Designing a minibinder against a Streptococcus suis DUF1642 protein

A phenylalanine, the first of two side by side on a helix, marked the binding site on this target, a DUF1642 domain-containing protein from Streptococcus suis. An 84-residue minibinder was modelled against that helix and the surface around it.

Target sequence: MKQNDFYEVNGCTEFIPVTINETYAGGVDVTVNSITHTFRMAVKQVYQFPKQHEPQKVVVPKFVAEWYERNKDDLNTAIYSTITKTYRKVNGENDDLLDVFEGWLVYEDNSILILVQMQFFGFEIEQEQLYTVEIPNNGGFLVLAYINHAMKLVDGNKHLPGKFTKESIEFAGFGWVFDCNGVKVVEVE

Starting binder sequence: MSKLFEEIGLLMLDGNYKKIRSEILKMVKEQKKGYNLSKSEVRDLLKRMIPIFIPEEKLESLGYKLGDNFSDENFEKLMKKLFS

In silico complex, binder last:
Amino acid sequence: MKQNDFYEVNGCTEFIPVTINETYAGGVDVTVNSITHTFRMAVKQVYQFPKQHEPQKVVVPKFVAEWYERNKDDLNTAIYSTITKTYRKVNGENDDLLDVFEGWLVYEDNSILILVQMQFFGFEIEQEQLYTVEIPNNGGFLVLAYINHAMKLVDGNKHLPGKFTKESIEFAGFGWVFDCNGVKVVEVE
Amino acid sequence: MSKLFEEIGLLMLDGNYKKIRSEILKMVKEQKKGYNLSKSEVRDLLKRMIPIFIPEEKLESLGYKLGDNFSDENFEKLMKKLFS
Repeated sequence: MKQNDFYEVNGCTEFIPVTINETYAGGVDVTVNSITHTFRMAVKQVYQFPKQHEPQKVVVPKFVAEWYERNKDDLNTAIYSTITKTYRKVNGENDDLLDVFEGWLVYEDNSILILVQMQFFGFEIEQEQLYTVEIPNNGGFLVLAYINHAMKLVDGNKHLPGKFTKESIEFAGFGWVFDCNGVKVVEVE
Repeated sequence: MSKLFEEIGLLMLDGNYKKIRSEILKMVKEQKKGYNLSKSEVRDLLKRMIPIFIPEEKLESLGYKLGDNFSDENFEKLMKKLFS
């Protein structure tokens, strides 16, 4: 519950969240949001609780969250060893390629601090933006869908459009849809 | 490669913990603005981050044990020992 402003009703111990519209000598005009409806009223005074401080959570890719969950019980050791291992790879001490996490660690600004913030304040996982793709044709439309283990353009009257990341669409060879005026590419949740 | 990763890596290999502390402080101060961190939260991040860059054996030689609570006093003592 958002707790910026409150009012007291005739000695009631209940505090109801309000938005202040106007303050005047005899009271406060407020908007009250109830579970069922909103309404406006005048109250004698509004009591404001101190806002509880909540630091903003970091937002991280899913693969970072997965690494973190595997290593959170010994995070110091895991970060230290990964930094030194990655640094040796970058300096040519072996021919191993960086994995996806090591790449993020090396190229993301403040990656190490982000990992510590995840432990202290929690985190949220980046939402992958999904898209639907529709292409008008003569008398109908095509949709991009996943049929028989492959991404295909199929009859939109027979198939529901699939929801795909930009990366998966590009990997399947349909990346041109993002730059084509005749194609309807819609962001979905 | 980020400049911070490159600099921290070199400093870890060299054992230059004074400069590591300085770079971590810069990093945390920049994040304070972006994540609405209080002064006490910044201090808590510093107390958590700096031991990450120090081998466990080195920490133990300075009197720090993995899992110890870092009071502000104990953290200050660690920093003084690392600064030598």

That phenylalanine, target F120, lay against the binder's third helix. The second helix met target L113 and Q117, and the first covered target Y80, I83 and Y87. Every structure here, and every verdict on binding, came from computation rather than measurement. Each variant made one replacement in the running best, initially the starting design.

Variant 1. F53L shrank a residue in the binder's third helix that rested on target I112. The resulting design was predicted to be a looser binder than the running best and was dropped. It could not be placed confidently on the target, so its contacts were unknown. Leucine is also hydrophobic, but may have lacked the reach and broad face of the ring.

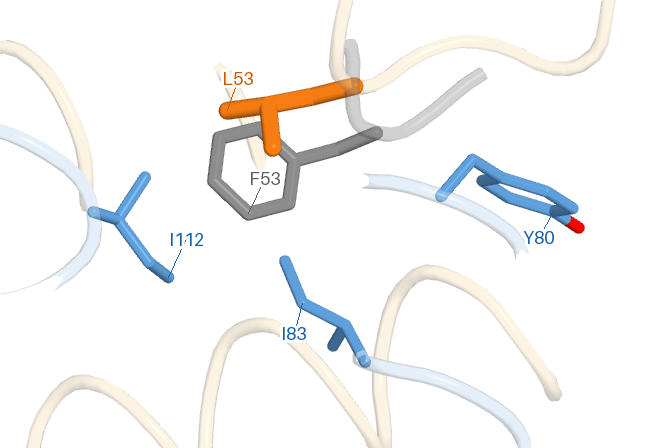
F53L near target Y80, I83 and I112, with the old side chain gray, the new one orange and target residues blue. Throughout, dashed lines are the polar contacts of just the one model drawn; the discussion ignores those that don't recur across predictions.

Variant 2. E41N replaced a third-helix glutamate that hydrogen-bonded to target H53 and lay against target H53, P55 and F121. The modelling suggested that it loosened binding, and E41 stayed. No reliable pose emerged. Asparagine is shorter and uncharged, so it plausibly made a poorer partner for the histidine.

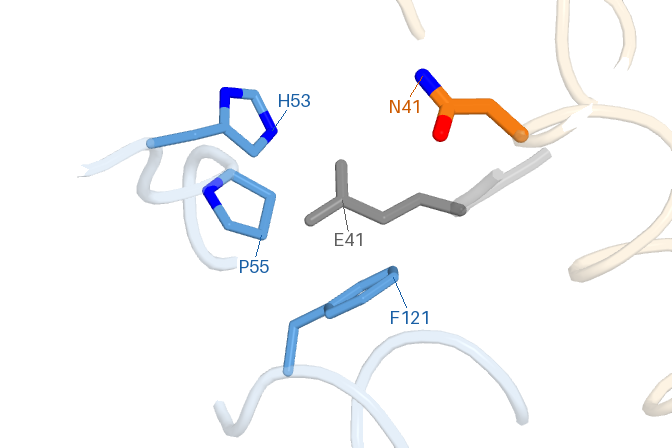
E41N, laid onto the earlier design's pose, with target H53, P55 and F121.

Variant 3. I52V trimmed one carbon from a third-helix side chain touching target N76 and I79. The computed call was that binding went down, so isoleucine remained. The variant's position on the target was uncertain, but valine may have left a gap, giving up some of the close packing that stabilizes an interface.

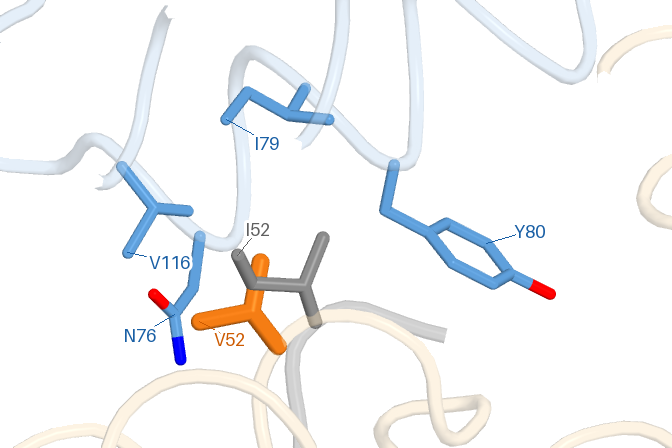
I52V, overlaid on the earlier pose, with target N76, I79, Y80 and V116.

Variant 4. S2Q lengthened a residue in the binder's opening loop, where serine hydrogen-bonded to the backbone of target V106 through both its own backbone and its side chain. This gave a looser predicted binder, which was set aside. There was no trustworthy structure to inspect. Serine holds its hydroxyl close to the main chain, a geometry glutamine probably could not copy.

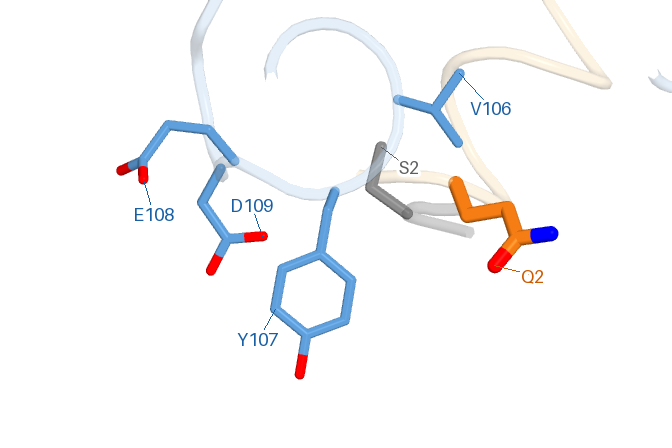
S2Q beside target V106, Y107, E108 and D109.

Variant 5. M49T replaced a third-helix methionine nestled against target I112, L113 and V116. The calculation pointed to weaker binding, and M49 was retained. The variant found no convincing placement. Threonine is short, partly polar and branched near the backbone, so it likely suited neither this hydrophobic patch nor the helix.

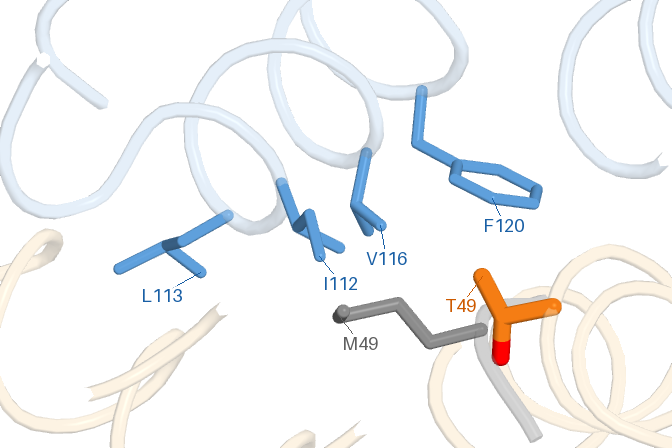
M49T with target I112, L113, V116 and F120.

Variant 6. F5K put lysine in place of a first-helix ring surrounded by target I83, T86, Y87, L105 and V106. Predicted binding was down, leaving the running best unchanged. The complex could not be modelled with confidence. Burying a charge without a partner is costly, and this largely nonpolar pocket presumably offered little in return.

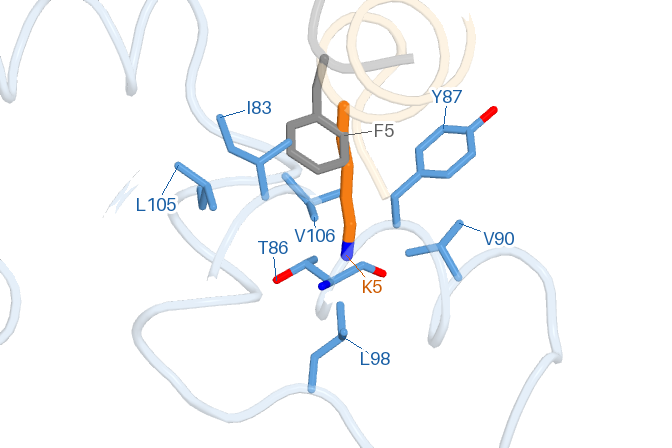
F5K, laid onto the earlier pose, among target I83, T86, Y87, L105 and V106.

Variant 7. M27S shortened a second-helix residue that leaned on target N110 and L113. The result was expected to bind more loosely than the running best and was not kept. Its pose remained unresolved, though serine was probably too small and polar to cover the target leucine.

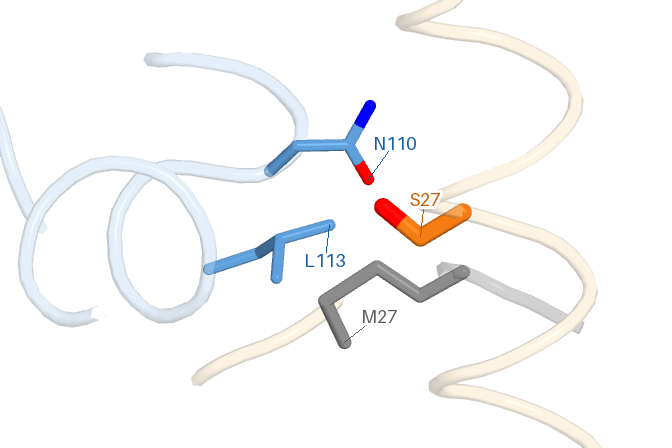
M27S, overlaid on the earlier pose, with target N110 and L113.

Variant 8. L45F enlarged a third-helix leucine enclosed by target L113, V116, Q117, F120 and F121. The modelling indicated looser binding, so L45 stayed. No dependable arrangement was found. With neighbours on so many sides, there may have been no room for a rigid ring.

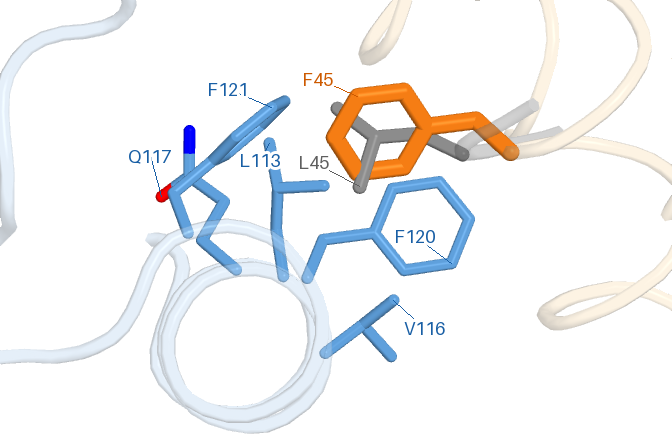
L45F among target L113, V116, Q117, F120 and F121.

Variant 9. R48F replaced a third-helix arginine that hydrogen-bonded to target N76 and Q119 and lay along target V116 and F120. Predicted binding was up by a large margin, and this became the running best. F48 packed against target L75, N76, V116, Q119 and F120, while its backbone hydrogen-bonded to N76. Elsewhere, binder Y35 gained packing on target P55 and F121 but lost its backbone bond with target Q56, and other second-helix contacts shifted. The ring probably filled the hollow beside F120 without the cost of stripping water from a charge, outweighing the lost side-chain hydrogen bonds.

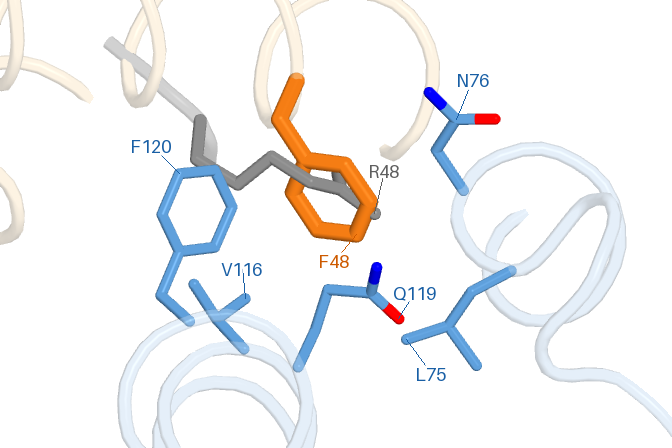
R48F with target L75, N76, V116, Q119 and F120.

Variant 10. I52F, made on the design carrying F48, enlarged the binder isoleucine that touched target N76 and I79. This was a far looser predicted binder and was discarded. It had no credible pose, but crowding seemed a likely cause. Since valine had also lost ground, the space apparently suited isoleucine's size and shape.

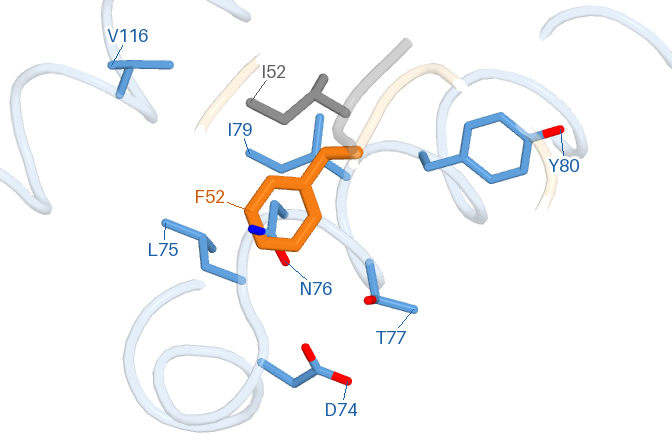
I52F, laid onto the earlier pose, near target L75, N76, T77, I79 and Y80.

Variant 11. S2M replaced the binder serine that bonded to the backbone of target V106. The modelled complex suggested looser binding, and S2 was kept. Methionine only grazed target V106 and Y107, and the serine's hydrogen bonds were gone. Binder M1 also lost target V90, although binder Y35 gained a bond to the backbone of target Q56. As with glutamine, a long side chain seemed unable to hold this loop close.

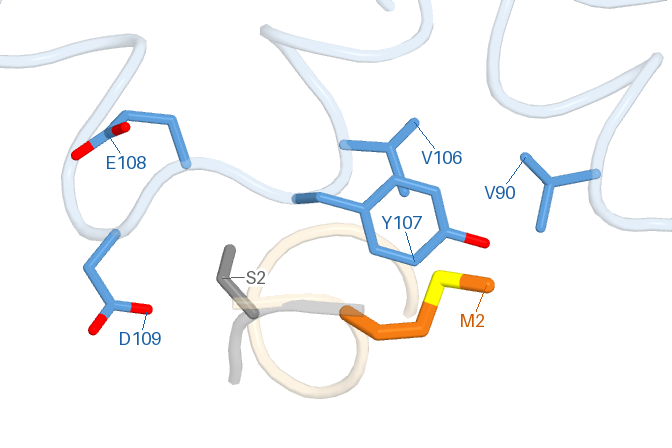
S2M with target V90, V106, Y107, E108 and D109.

Variant 12. F48L substituted leucine for the binder ring seated among target L75, N76, V116, Q119 and F120. Computed binding was sharply down, so F48 remained. The variant could not be positioned reliably. With both arginine and leucine faring much worse than phenylalanine, the pocket appeared to need a large, flat nonpolar group, and hydrophobicity alone seemed insufficient.

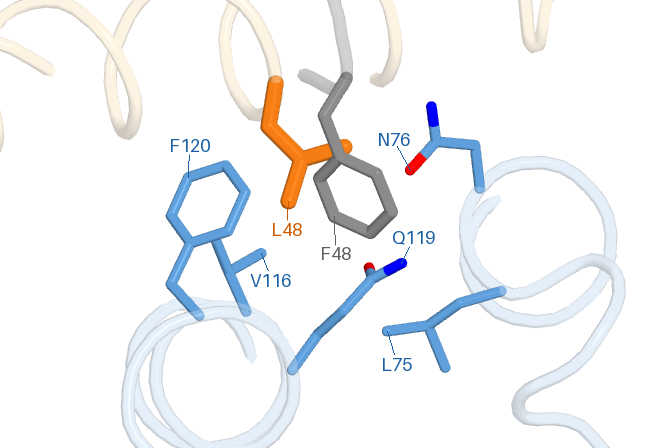
F48L with target L75, N76, V116, Q119 and F120.

Variant 13. M12L changed a first-helix methionine lying on target Y80 and I83. The resulting design was predicted to bind far more loosely and was dropped. No clear binding mode came out of the calculation. The two side chains are similar in size, so shape was the likelier cause: unbranched methionine can bend into spaces that forked leucine cannot.

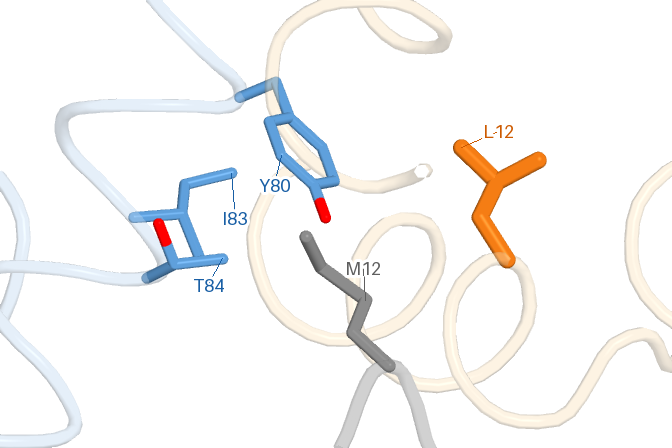
M12L, overlaid on the earlier pose, with target Y80, I83 and T84.

Variant 14. P51I replaced a third-helix proline in contact with target N76. The model suggested weakened binding, and the proline stayed. Isoleucine made no consistent target contact, and binder F48 lost touch with target L75. Binder Y35 traded target P55 and F121 for Q56, while binder V28 regained target L113. Proline often disrupts helices, but here it may have shaped the backbone in a way that seated F48.

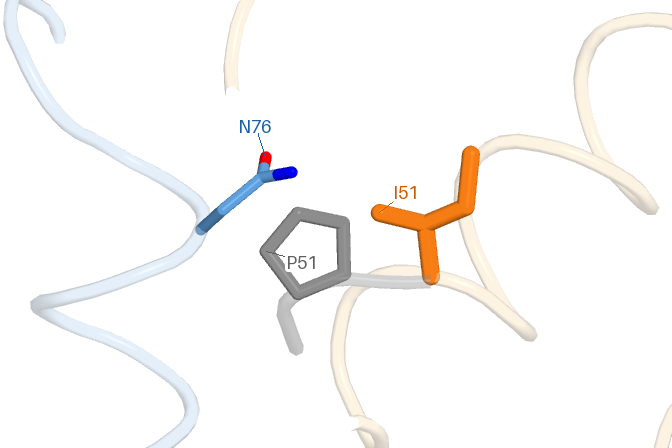
P51I beside target N76.

Variant 15. G34E added a side chain at a second-helix position where glycine scarcely brushed target P55. The prediction was that binding went up, and E34 joined F48 in the running best. Glutamate only skimmed target H53 and Q117. Binder L13 picked up target R88, and binder Q31 lost its packing on target Q117. These contacts did not explain the gain. One possibility was that removing a flexible glycine steadied the helix.

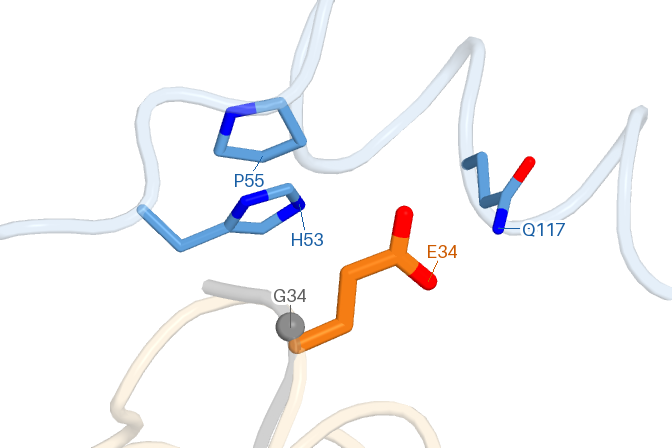
G34E near target H53, P55 and Q117.

Variant 16. Q31L replaced a second-helix glutamine that touched target L113 and hydrogen-bonded to target Q117. It yielded a tighter predicted binder, which became the running best. Leucine packed against both L113 and Q117, and binder Y35 now hydrogen-bonded to Q117, while binder L13 lost its contact with target R88. The benefit probably came from adding nonpolar packing while the target glutamine still had a polar partner.

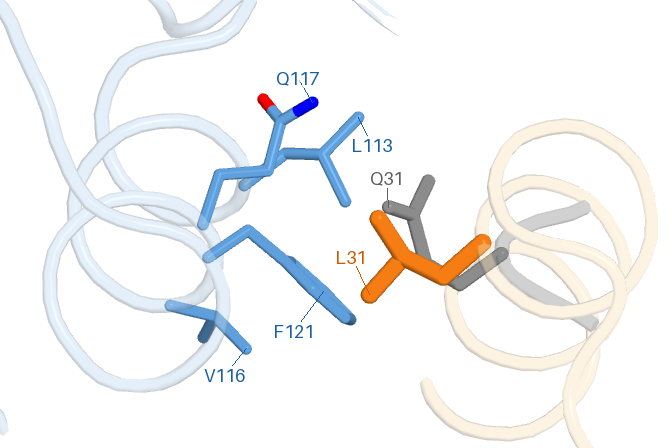
Q31L with target L113, V116, Q117 and F121.

Variant 17. L13E put a negative charge on the first helix, where leucine rested on target Y87. The modelled complex suggested essentially unchanged binding, so the running best kept L13. Glutamate still lay against Y87 and formed a salt bridge with target R88, but it also sat near the like charge of target E93. Attraction and repulsion may have roughly cancelled.

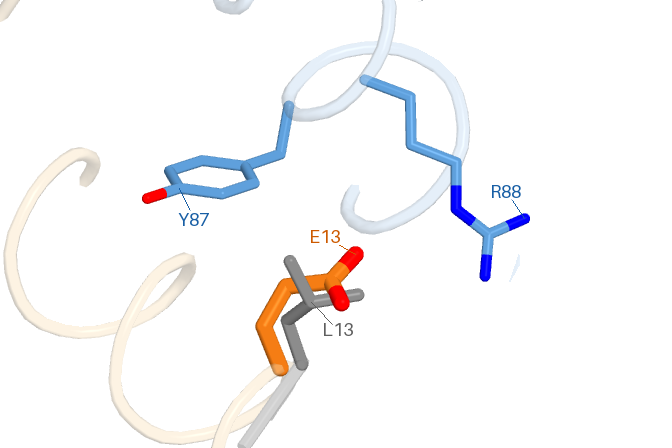
L13E beside target Y87 and R88.

The best design overall carried Q31L+G34E+R48F. It was predicted to bind far better than the starting design, and its interface was modelled with confidence.

Final binder sequence: MSKLFEEIGLLMLDGNYKKIRSEILKMVKELKKEYNLSKSEVRDLLKFMIPIFIPEEKLESLGYKLGDNFSDENFEKLMKKLFS

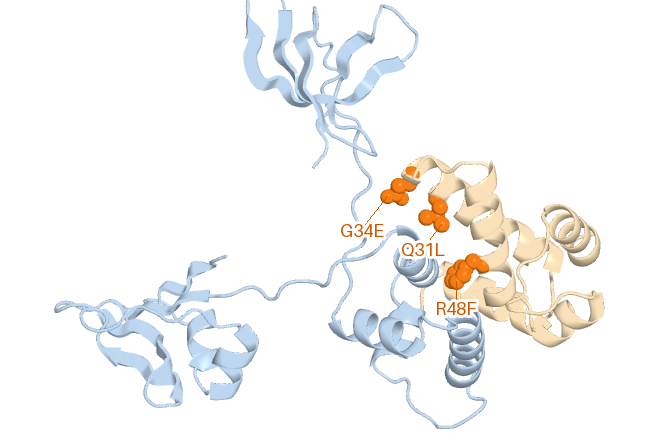
The whole final complex, with the target pale blue, the binder pale orange and the side chains that differ from the start as orange spheres.

Above all, the predictions favored phenylalanine at binder position 48, in the pocket formed by target L75, N76, V116, Q119 and F120. Around it they preferred closely fitted nonpolar residues on the binder's third helix: L45, M49, P51, I52 and F53. On the second helix they favored leucine at 31 and methionine at 27 against target L113, with binder Y35 hydrogen-bonding to target Q117, and glutamate over glycine at 34. Near the binder's N-terminus, they favored a ring at 5 and flexible methionine at 12 around target I83, and a small serine at 2 against the backbone of target V106. Binder position 13 accepted either leucine or glutamate.

The predictions argued against charge at binder positions 5 and 48, long side chains at 2, short polar ones at 27 and 49, and extra bulk at 45 and 52. They also preferred glutamate to asparagine at 41, although that residue was no longer among the contacts in the final complex. Even mild-looking replacements such as M12L, F48L, I52V and F53L lowered predicted binding, so this target appeared to reward the shape of a hydrophobic side chain as well as its chemistry.